The target is the Carrier domain-containing protein: MSDILKKLQPIFQDIFEDDELLITAESNAATVEDWDSLAHITLIFAIEQEFEIKFALGELEAMKNVGDMVELMQTKLSE

The starting nanobody, numbered sequentially along its chain, was: DVQLVESGGGLVQPGGSLRLSCAASGRLSSDYRMGWFRQAPGKEREFIGAITLSDGGIYYAVSEKGRFTISRDNSKNTLYLQMNSLRPEDTAVYYCAAMRISRRGGYRLIIDYWGQGTLVTVSS

Folding the sequences together gives this model.
Amino acid sequence: MSDILKKLQPIFQDIFEDDELLITAESNAATVEDWDSLAHITLIFAIEQEFEIKFALGELEAMKNVGDMVELMQTKLSE
Amino acid sequence: DVQLVESGGGLVQPGGSLRLSCAASGRLSSDYRMGWFRQAPGKEREFIGAITLSDGGIYYAVSEKGRFTISRDNSKNTLYLQMNSLRPEDTAVYYCAAMRISRRGGYRLIIDYWGQGTLVTVSS
Repeated sequence: MSDILKKLQPIFQDIFEDDELLITAESNAATVEDWDSLAHITLIFAIEQEFEIKFALGELEAMKNVGDMVELMQTKLSE
Repeated sequence: DVQLVESGGGLVQPGGSLRLSCAASGRLSSDYRMGWFRQAPGKEREFIGAITLSDGGIYYAVSEKGRFTISRDNSKNTLYLQMNSLRPEDTAVYYCAAMRISRRGGYRLIIDYWGQGTLVTVSS
């Protein structure tokens, strides 16, 4: 499990109120219960704030799963 | 203290367009996001989209299909919602909101300020 994916676990667990939730690279709104639009924006805003990064609109629209999110985050956090 | 006042609502025919405005009075720190919600009769409030005050980044709810556009005046006091191709199911009270992520007690989306709402009716 990548370092970013490890750091995302408590954020997801907190927002979805499920301490047993395990997020994988394949996780998305179809595989995670209660991942509606409000949960989604809370995740995005929390991640942007916590990691001090910004997702562009086109990047968010192209994102299909958490694996894509981690790749975007790795790119933005390089250096 | 901050007050948000929406305007621009009204009656519009299906397929029409409408531009909503939200005037903010007072100061919001740059860590806020301003955005739009709506509430149709008998339903819960639905998030539409938001703009981050610090850098102008814009986020839309996944369900929007490109019909709505959020923008903000360069003076940073007025938020807009441009609504196109309106449908009867877009009939709702539209609310402006100022929100932030709190770390207290976990990550929570906190909405500190709501406007009073502006009614949009889409009907023949």

All structures and binding outcomes here came from prediction; none was measured.

The first mutant, Y59H, replaced a CDR2 tyrosine that hydrogen-bonded to target H40 and lay against H40, I41, I44, F45 and L60. Predicted binding was essentially unchanged, and the starting design remained the incumbent. Histidine kept target I41 and F45 and hydrogen-bonded to E48, which may have offset the lost packing.

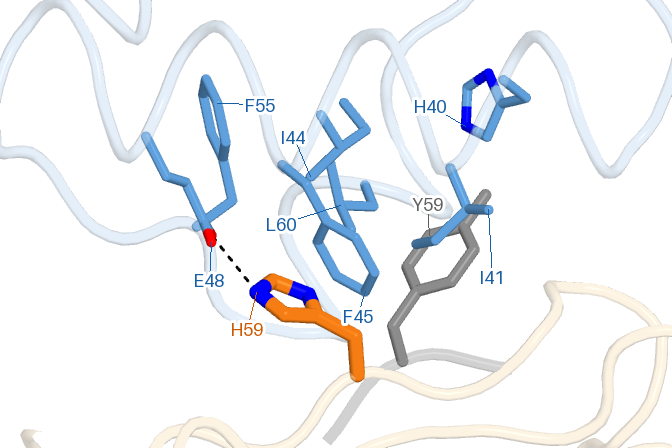
Y59H, with the old side chain gray, the new one orange, and target residues including H40, I41, F45 and E48 blue. Dashes in these pictures mark polar contacts in a single prediction; the description keeps to bonds found in a majority of the models.

R33V replaced a CDR1 arginine that rested on target F45 and formed a salt bridge with E48, close to the like-charged K54. The mutant was predicted to bind more weakly. It could not be placed reliably on the target, so no contacts were available to explain why.

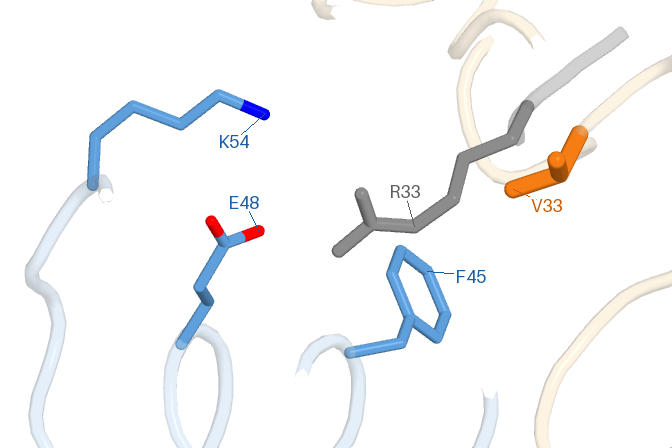
R33V beside target F45, E48 and K54.

In CDR3, R108K exchanged an arginine that paired with the target's acidic D14 and E17. The predicted effect was about neutral, and the replacement was not kept. Lysine lost both salt bridges and only grazed target T42, suggesting that those pairs contributed little.

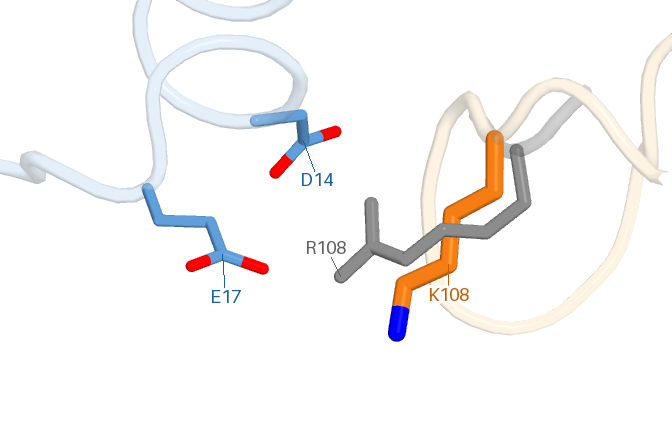
R108K with target D14 and E17.

Y107W enlarged a CDR3 tyrosine that sat against target I11, I15, A46 and E50, hydrogen-bonding to E50 and the D14 backbone. Predicted binding was greatly improved, and this mutant became the incumbent. Tryptophan gave up both hydrogen bonds in this model but kept the packing and reached target Q49, while binder F37 met target L38. The broader ring probably covered this largely nonpolar helical patch more fully.

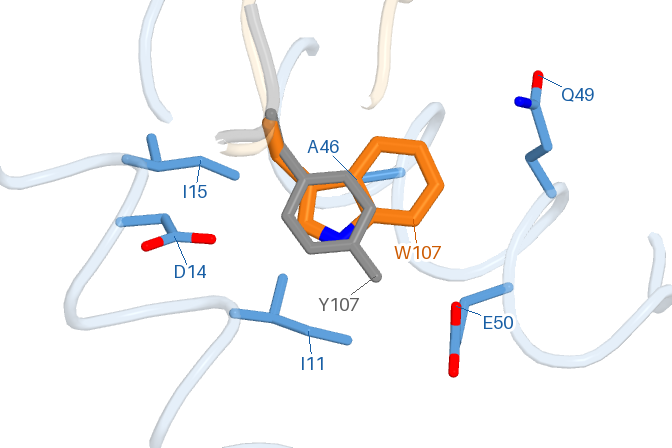
Y107W among target I11, I15, A46, Q49 and E50.

L109G removed a CDR3 side chain that lay against target T42 and F45. The predicted effect was strongly negative. Glycine made no lasting contact, and binder Y60 and W107 lost target L57 and Q49, respectively. Although binder I110 reached target T42, it apparently could not stand in for leucine; glycine may also have loosened the loop.

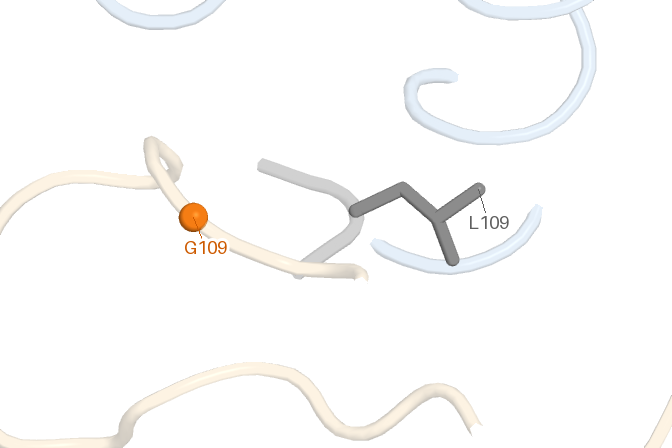
L109G, with the old binder superimposed on the new pose.

Y59L replaced a tyrosine that now touched target I41, I44, F45, E48 and L60 and hydrogen-bonded to E48. Predicted binding was reduced. Leucine retained only target I41 and F45, suggesting that hydrophobicity could not substitute for the ring's shape and polar tip.

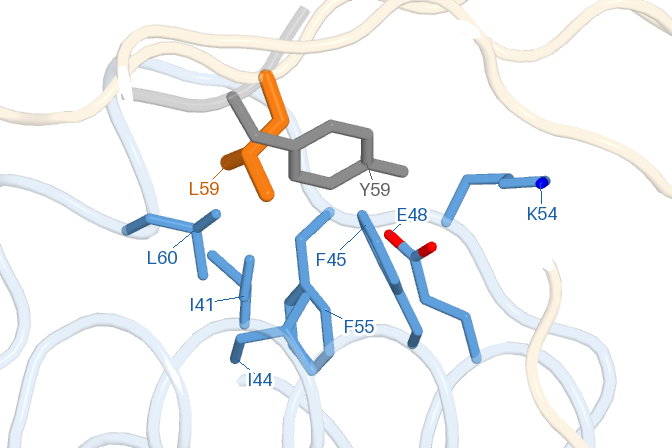
Y59L facing target I41, I44, F45, E48 and L60.

I101H altered a CDR3 isoleucine seated against target F45, A46 and Q49. The mutant was predicted to bind far more weakly. Histidine kept the same neighbours, but binder R33 lost its salt bridge, and binder Y59 left target I44 and L60 while bonding to K54. A polar ring here probably disturbed the surrounding fit.

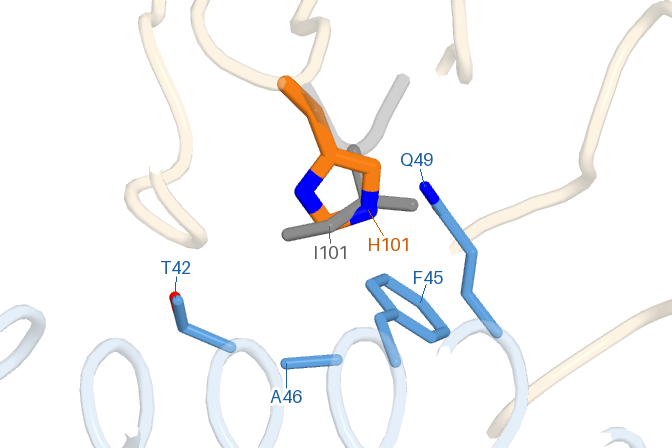
I101H beside target T42, F45, A46 and Q49.

Y59G removed the CDR2 ring that spanned target I41, I44, F45, E48 and L60. The predicted effect was negative. Glycine had no consistent contact with the target, presumably leaving this hydrophobic surface uncovered.

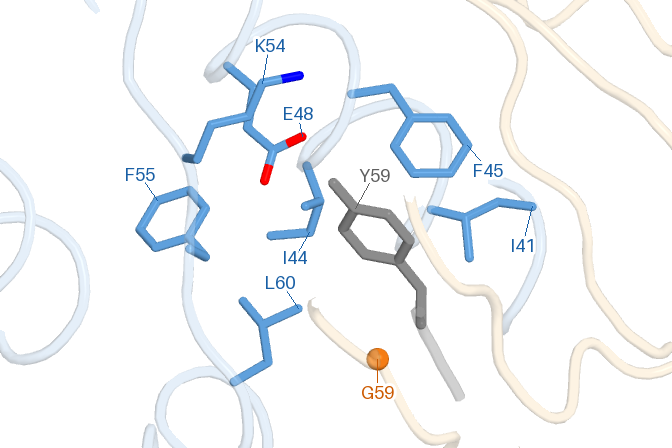
Y59G with target I41, I44, F45, E48 and L60.

Y59R put a positive charge in place of the same tyrosine and its hydrogen bond to target E48. Predicted binding was sharply reduced. Arginine touched target I41, F45 and L60, bonded to the F55 backbone and formed a salt bridge with E48, while binder R33 lost its own bridge to that glutamate. The new ion pair thus seemed merely to displace an existing one, at the price of bringing charge onto a nonpolar patch.

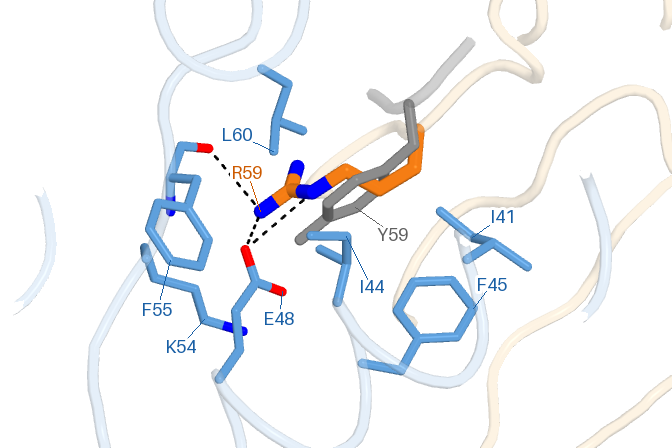
Y59R near target I41, F45, E48, F55 and L60.

W107S shrank the CDR3 residue covering target I11, I15, A46, Q49 and E50. The mutant was predicted to bind much more weakly. Serine hydrogen-bonded to target D14 through a backbone contact but packed only against I15, and binder R103 lost its salt bridge to target E50. A hydrogen bond appeared to be poor compensation for so much buried surface.

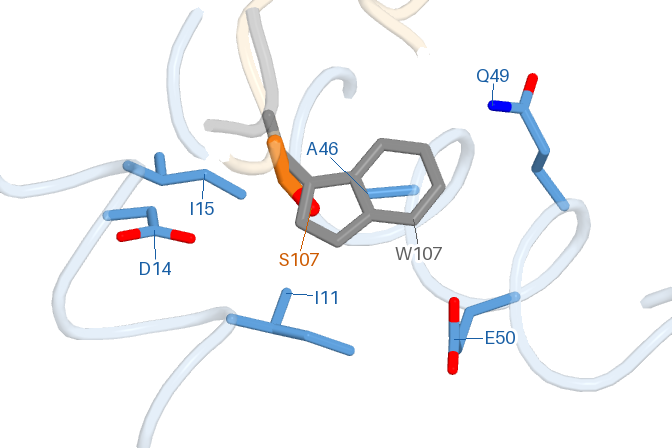
W107S among target I11, D14, I15, A46, Q49 and E50.

I58L changed a CDR2 isoleucine that only brushed target L57. The predicted effect was positive, making I58L+Y107W the incumbent. Leucine was just as peripheral, and binder R108 lost a hydrogen bond to the target's D14 backbone, so the contacts did not explain the gain.

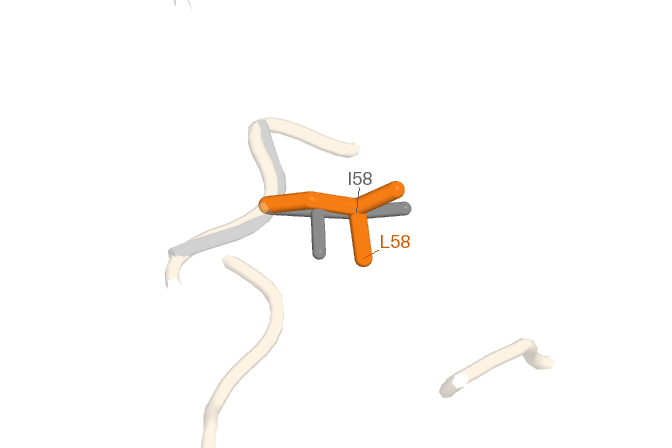
I58L, with no target residue near enough to be drawn.

W107Y restored the original residue where tryptophan lay against target I11, I15, A46, Q49 and E50. Predicted binding was greatly reduced. Tyrosine recovered its hydrogen bonds to target D14 and E50 but lost Q49. The reversal supported the inference that ring area mattered more here than polar bonds.

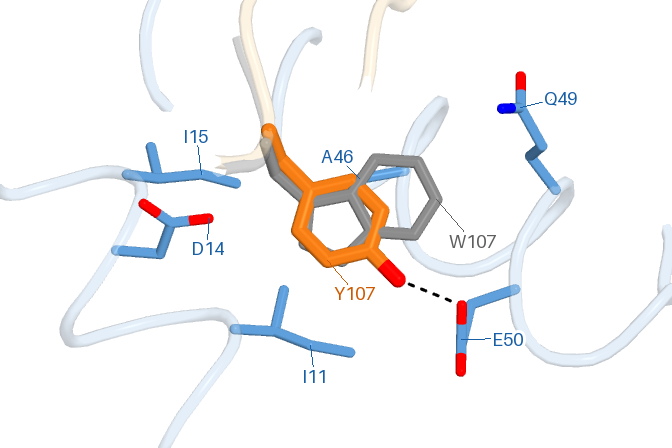
W107Y with target I11, D14, I15, A46, Q49 and E50.

Y59I replaced a tyrosine that, in this incumbent, touched target I41, I44 and L60. The mutant was predicted to bind more weakly. Isoleucine reached all of these and F45 too, although binder F37 lost target L38. A branched side chain may have met the same neighbours without fitting them as well as a flat ring.

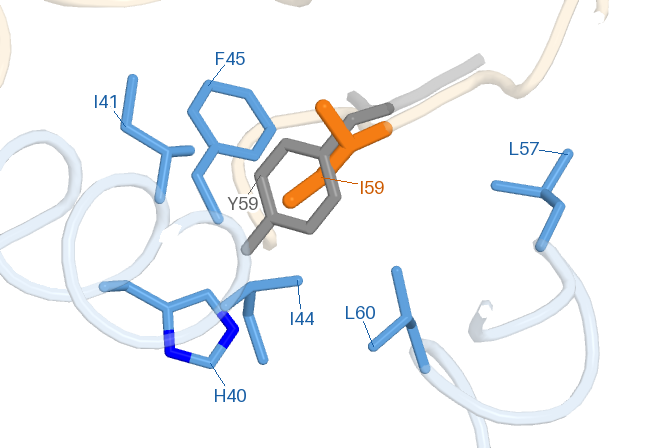
Y59I facing target I41, I44, F45 and L60.

R33N substituted a short amide for the arginine lying on target F45 and paired with E48. The predicted effect was strongly negative. As with valine, no dependable bound arrangement emerged; possibly neither side chain was large enough to cover target F45.

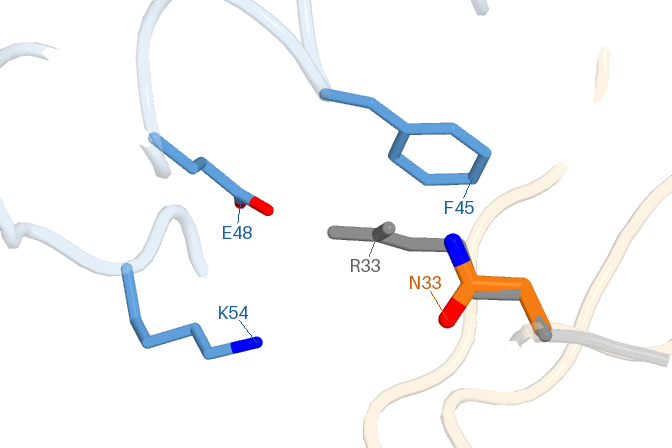
R33N near target F45, E48 and K54.

Y59W enlarged the ring resting on target I41, I44 and L60. Predicted binding was much reduced. Tryptophan retained those partners and added target H40, so the contacts offered no clear cause, though the indole may have been too bulky to sit well.

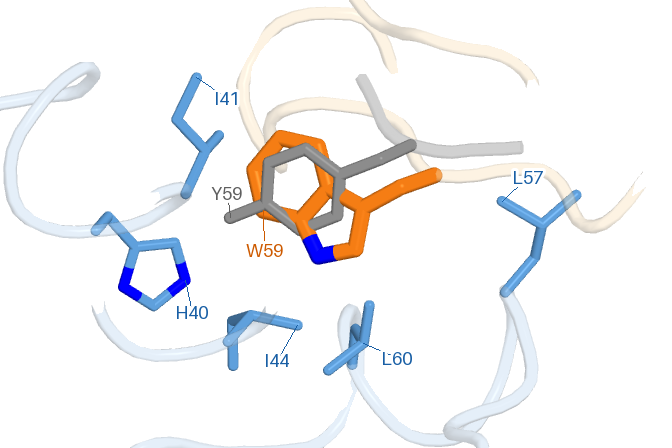
Y59W beside target H40, I41, I44, L57 and L60.

I101L moved the branch point of the side chain touching target F45, A46 and Q49. The predicted effect was negative. Leucine kept these contacts, but, as with histidine, the salt bridge from binder R33 to target E48 disappeared. The site seemed sensitive to shape as well as polarity.

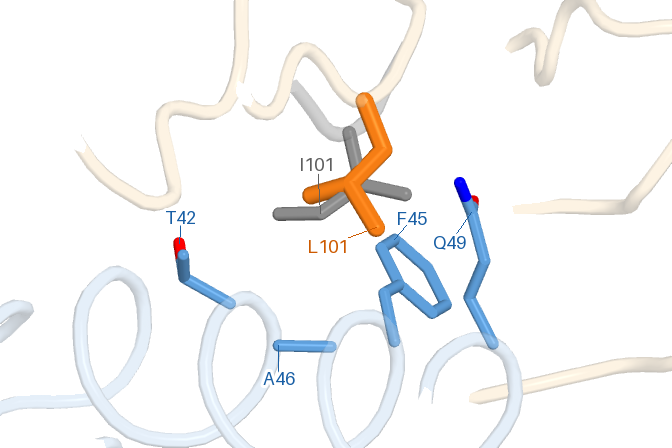
I101L with target T42, F45, A46 and Q49.

R33Y introduced an aromatic ring where arginine touched target F45, paired with E48 and lay near K54. The mutant was predicted to bind more tightly and became the incumbent. Tyrosine stayed on target F45 without the salt bridge, and binder L109 gained target L38. A large neutral side chain probably preserved packing that valine and asparagine could not, while relieving repulsion from target K54.

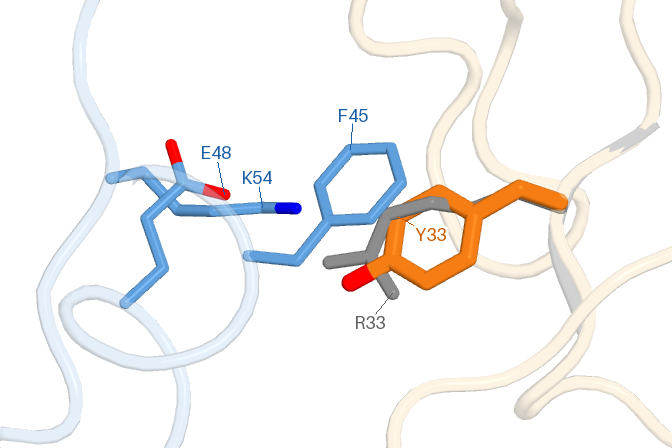
R33Y beside target F45, E48 and K54.

Y59K replaced a tyrosine that now lay against target I41, I44, F45, E48 and L60 and hydrogen-bonded to both E48 and K54. Predicted binding was severely reduced. The mutant's placement was too uncertain to assign contacts, but the result echoed arginine's and suggested that a flexible cation suited this patch poorly.

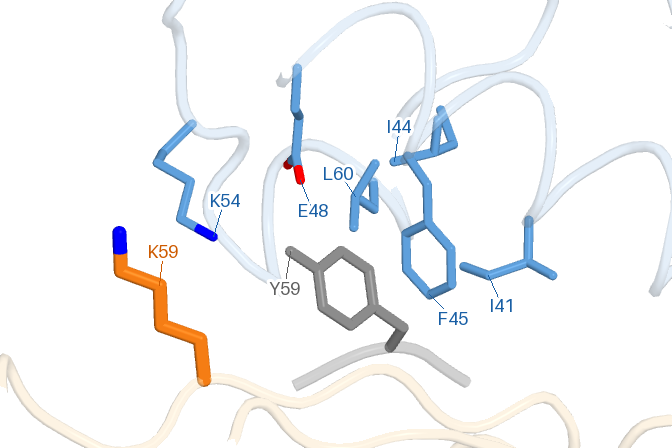
Y59K superimposed on the earlier design's pose, with target I41, I44, F45, E48, K54 and L60.

The best design, R33Y+I58L+Y107W, had a confidently modelled interface and was predicted to bind far more tightly than the start: DVQLVESGGGLVQPGGSLRLSCAASGRLSSDYYMGWFRQAPGKEREFIGAITLSDGGLYYAVSEKGRFTISRDNSKNTLYLQMNSLRPEDTAVYYCAAMRISRRGGWRLIIDYWGQGTLVTVSS

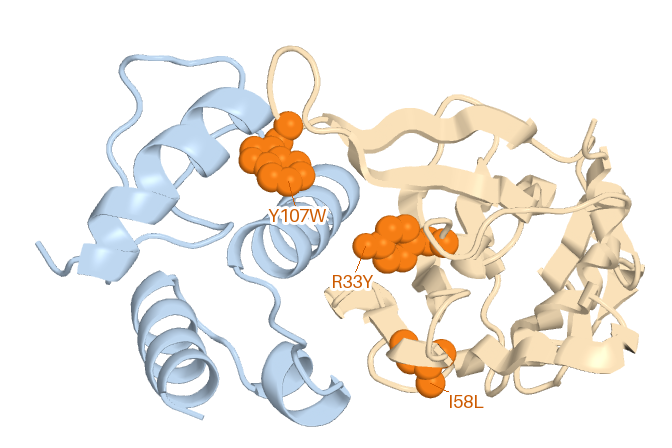
The final complex, with the target pale blue, the binder pale orange and the side chains of R33Y+I58L+Y107W as orange spheres.

The predictions favored a binder that covered the target's nonpolar helical surfaces with closely fitting side chains. In CDR3, this meant tryptophan at 107 over target I11, I15 and A46, isoleucine at 101 against F45, A46 and Q49, and leucine at 109 against L38, T42 and F45. Binder position 33 did best with a neutral aromatic residue on target F45. Position 59 favored a moderately sized ring with a polar group, tyrosine, over target I41, I44, F45 and L60; only histidine matched it, when tried in the starting design. Leucine was preferred at 58 for no evident structural reason.

Around this core, framework F37, F47 and Y60 added packing, and binder D55 and R103 paired with target K54 and E50, respectively, though none of these positions was varied. The predictions disfavored small residues at binder 33, 107 and 109, histidine or leucine at 101, and glycine, aliphatic, cationic or oversized residues at 59. They generally gave little reward for hydrogen bonds or salt bridges gained at the expense of packing.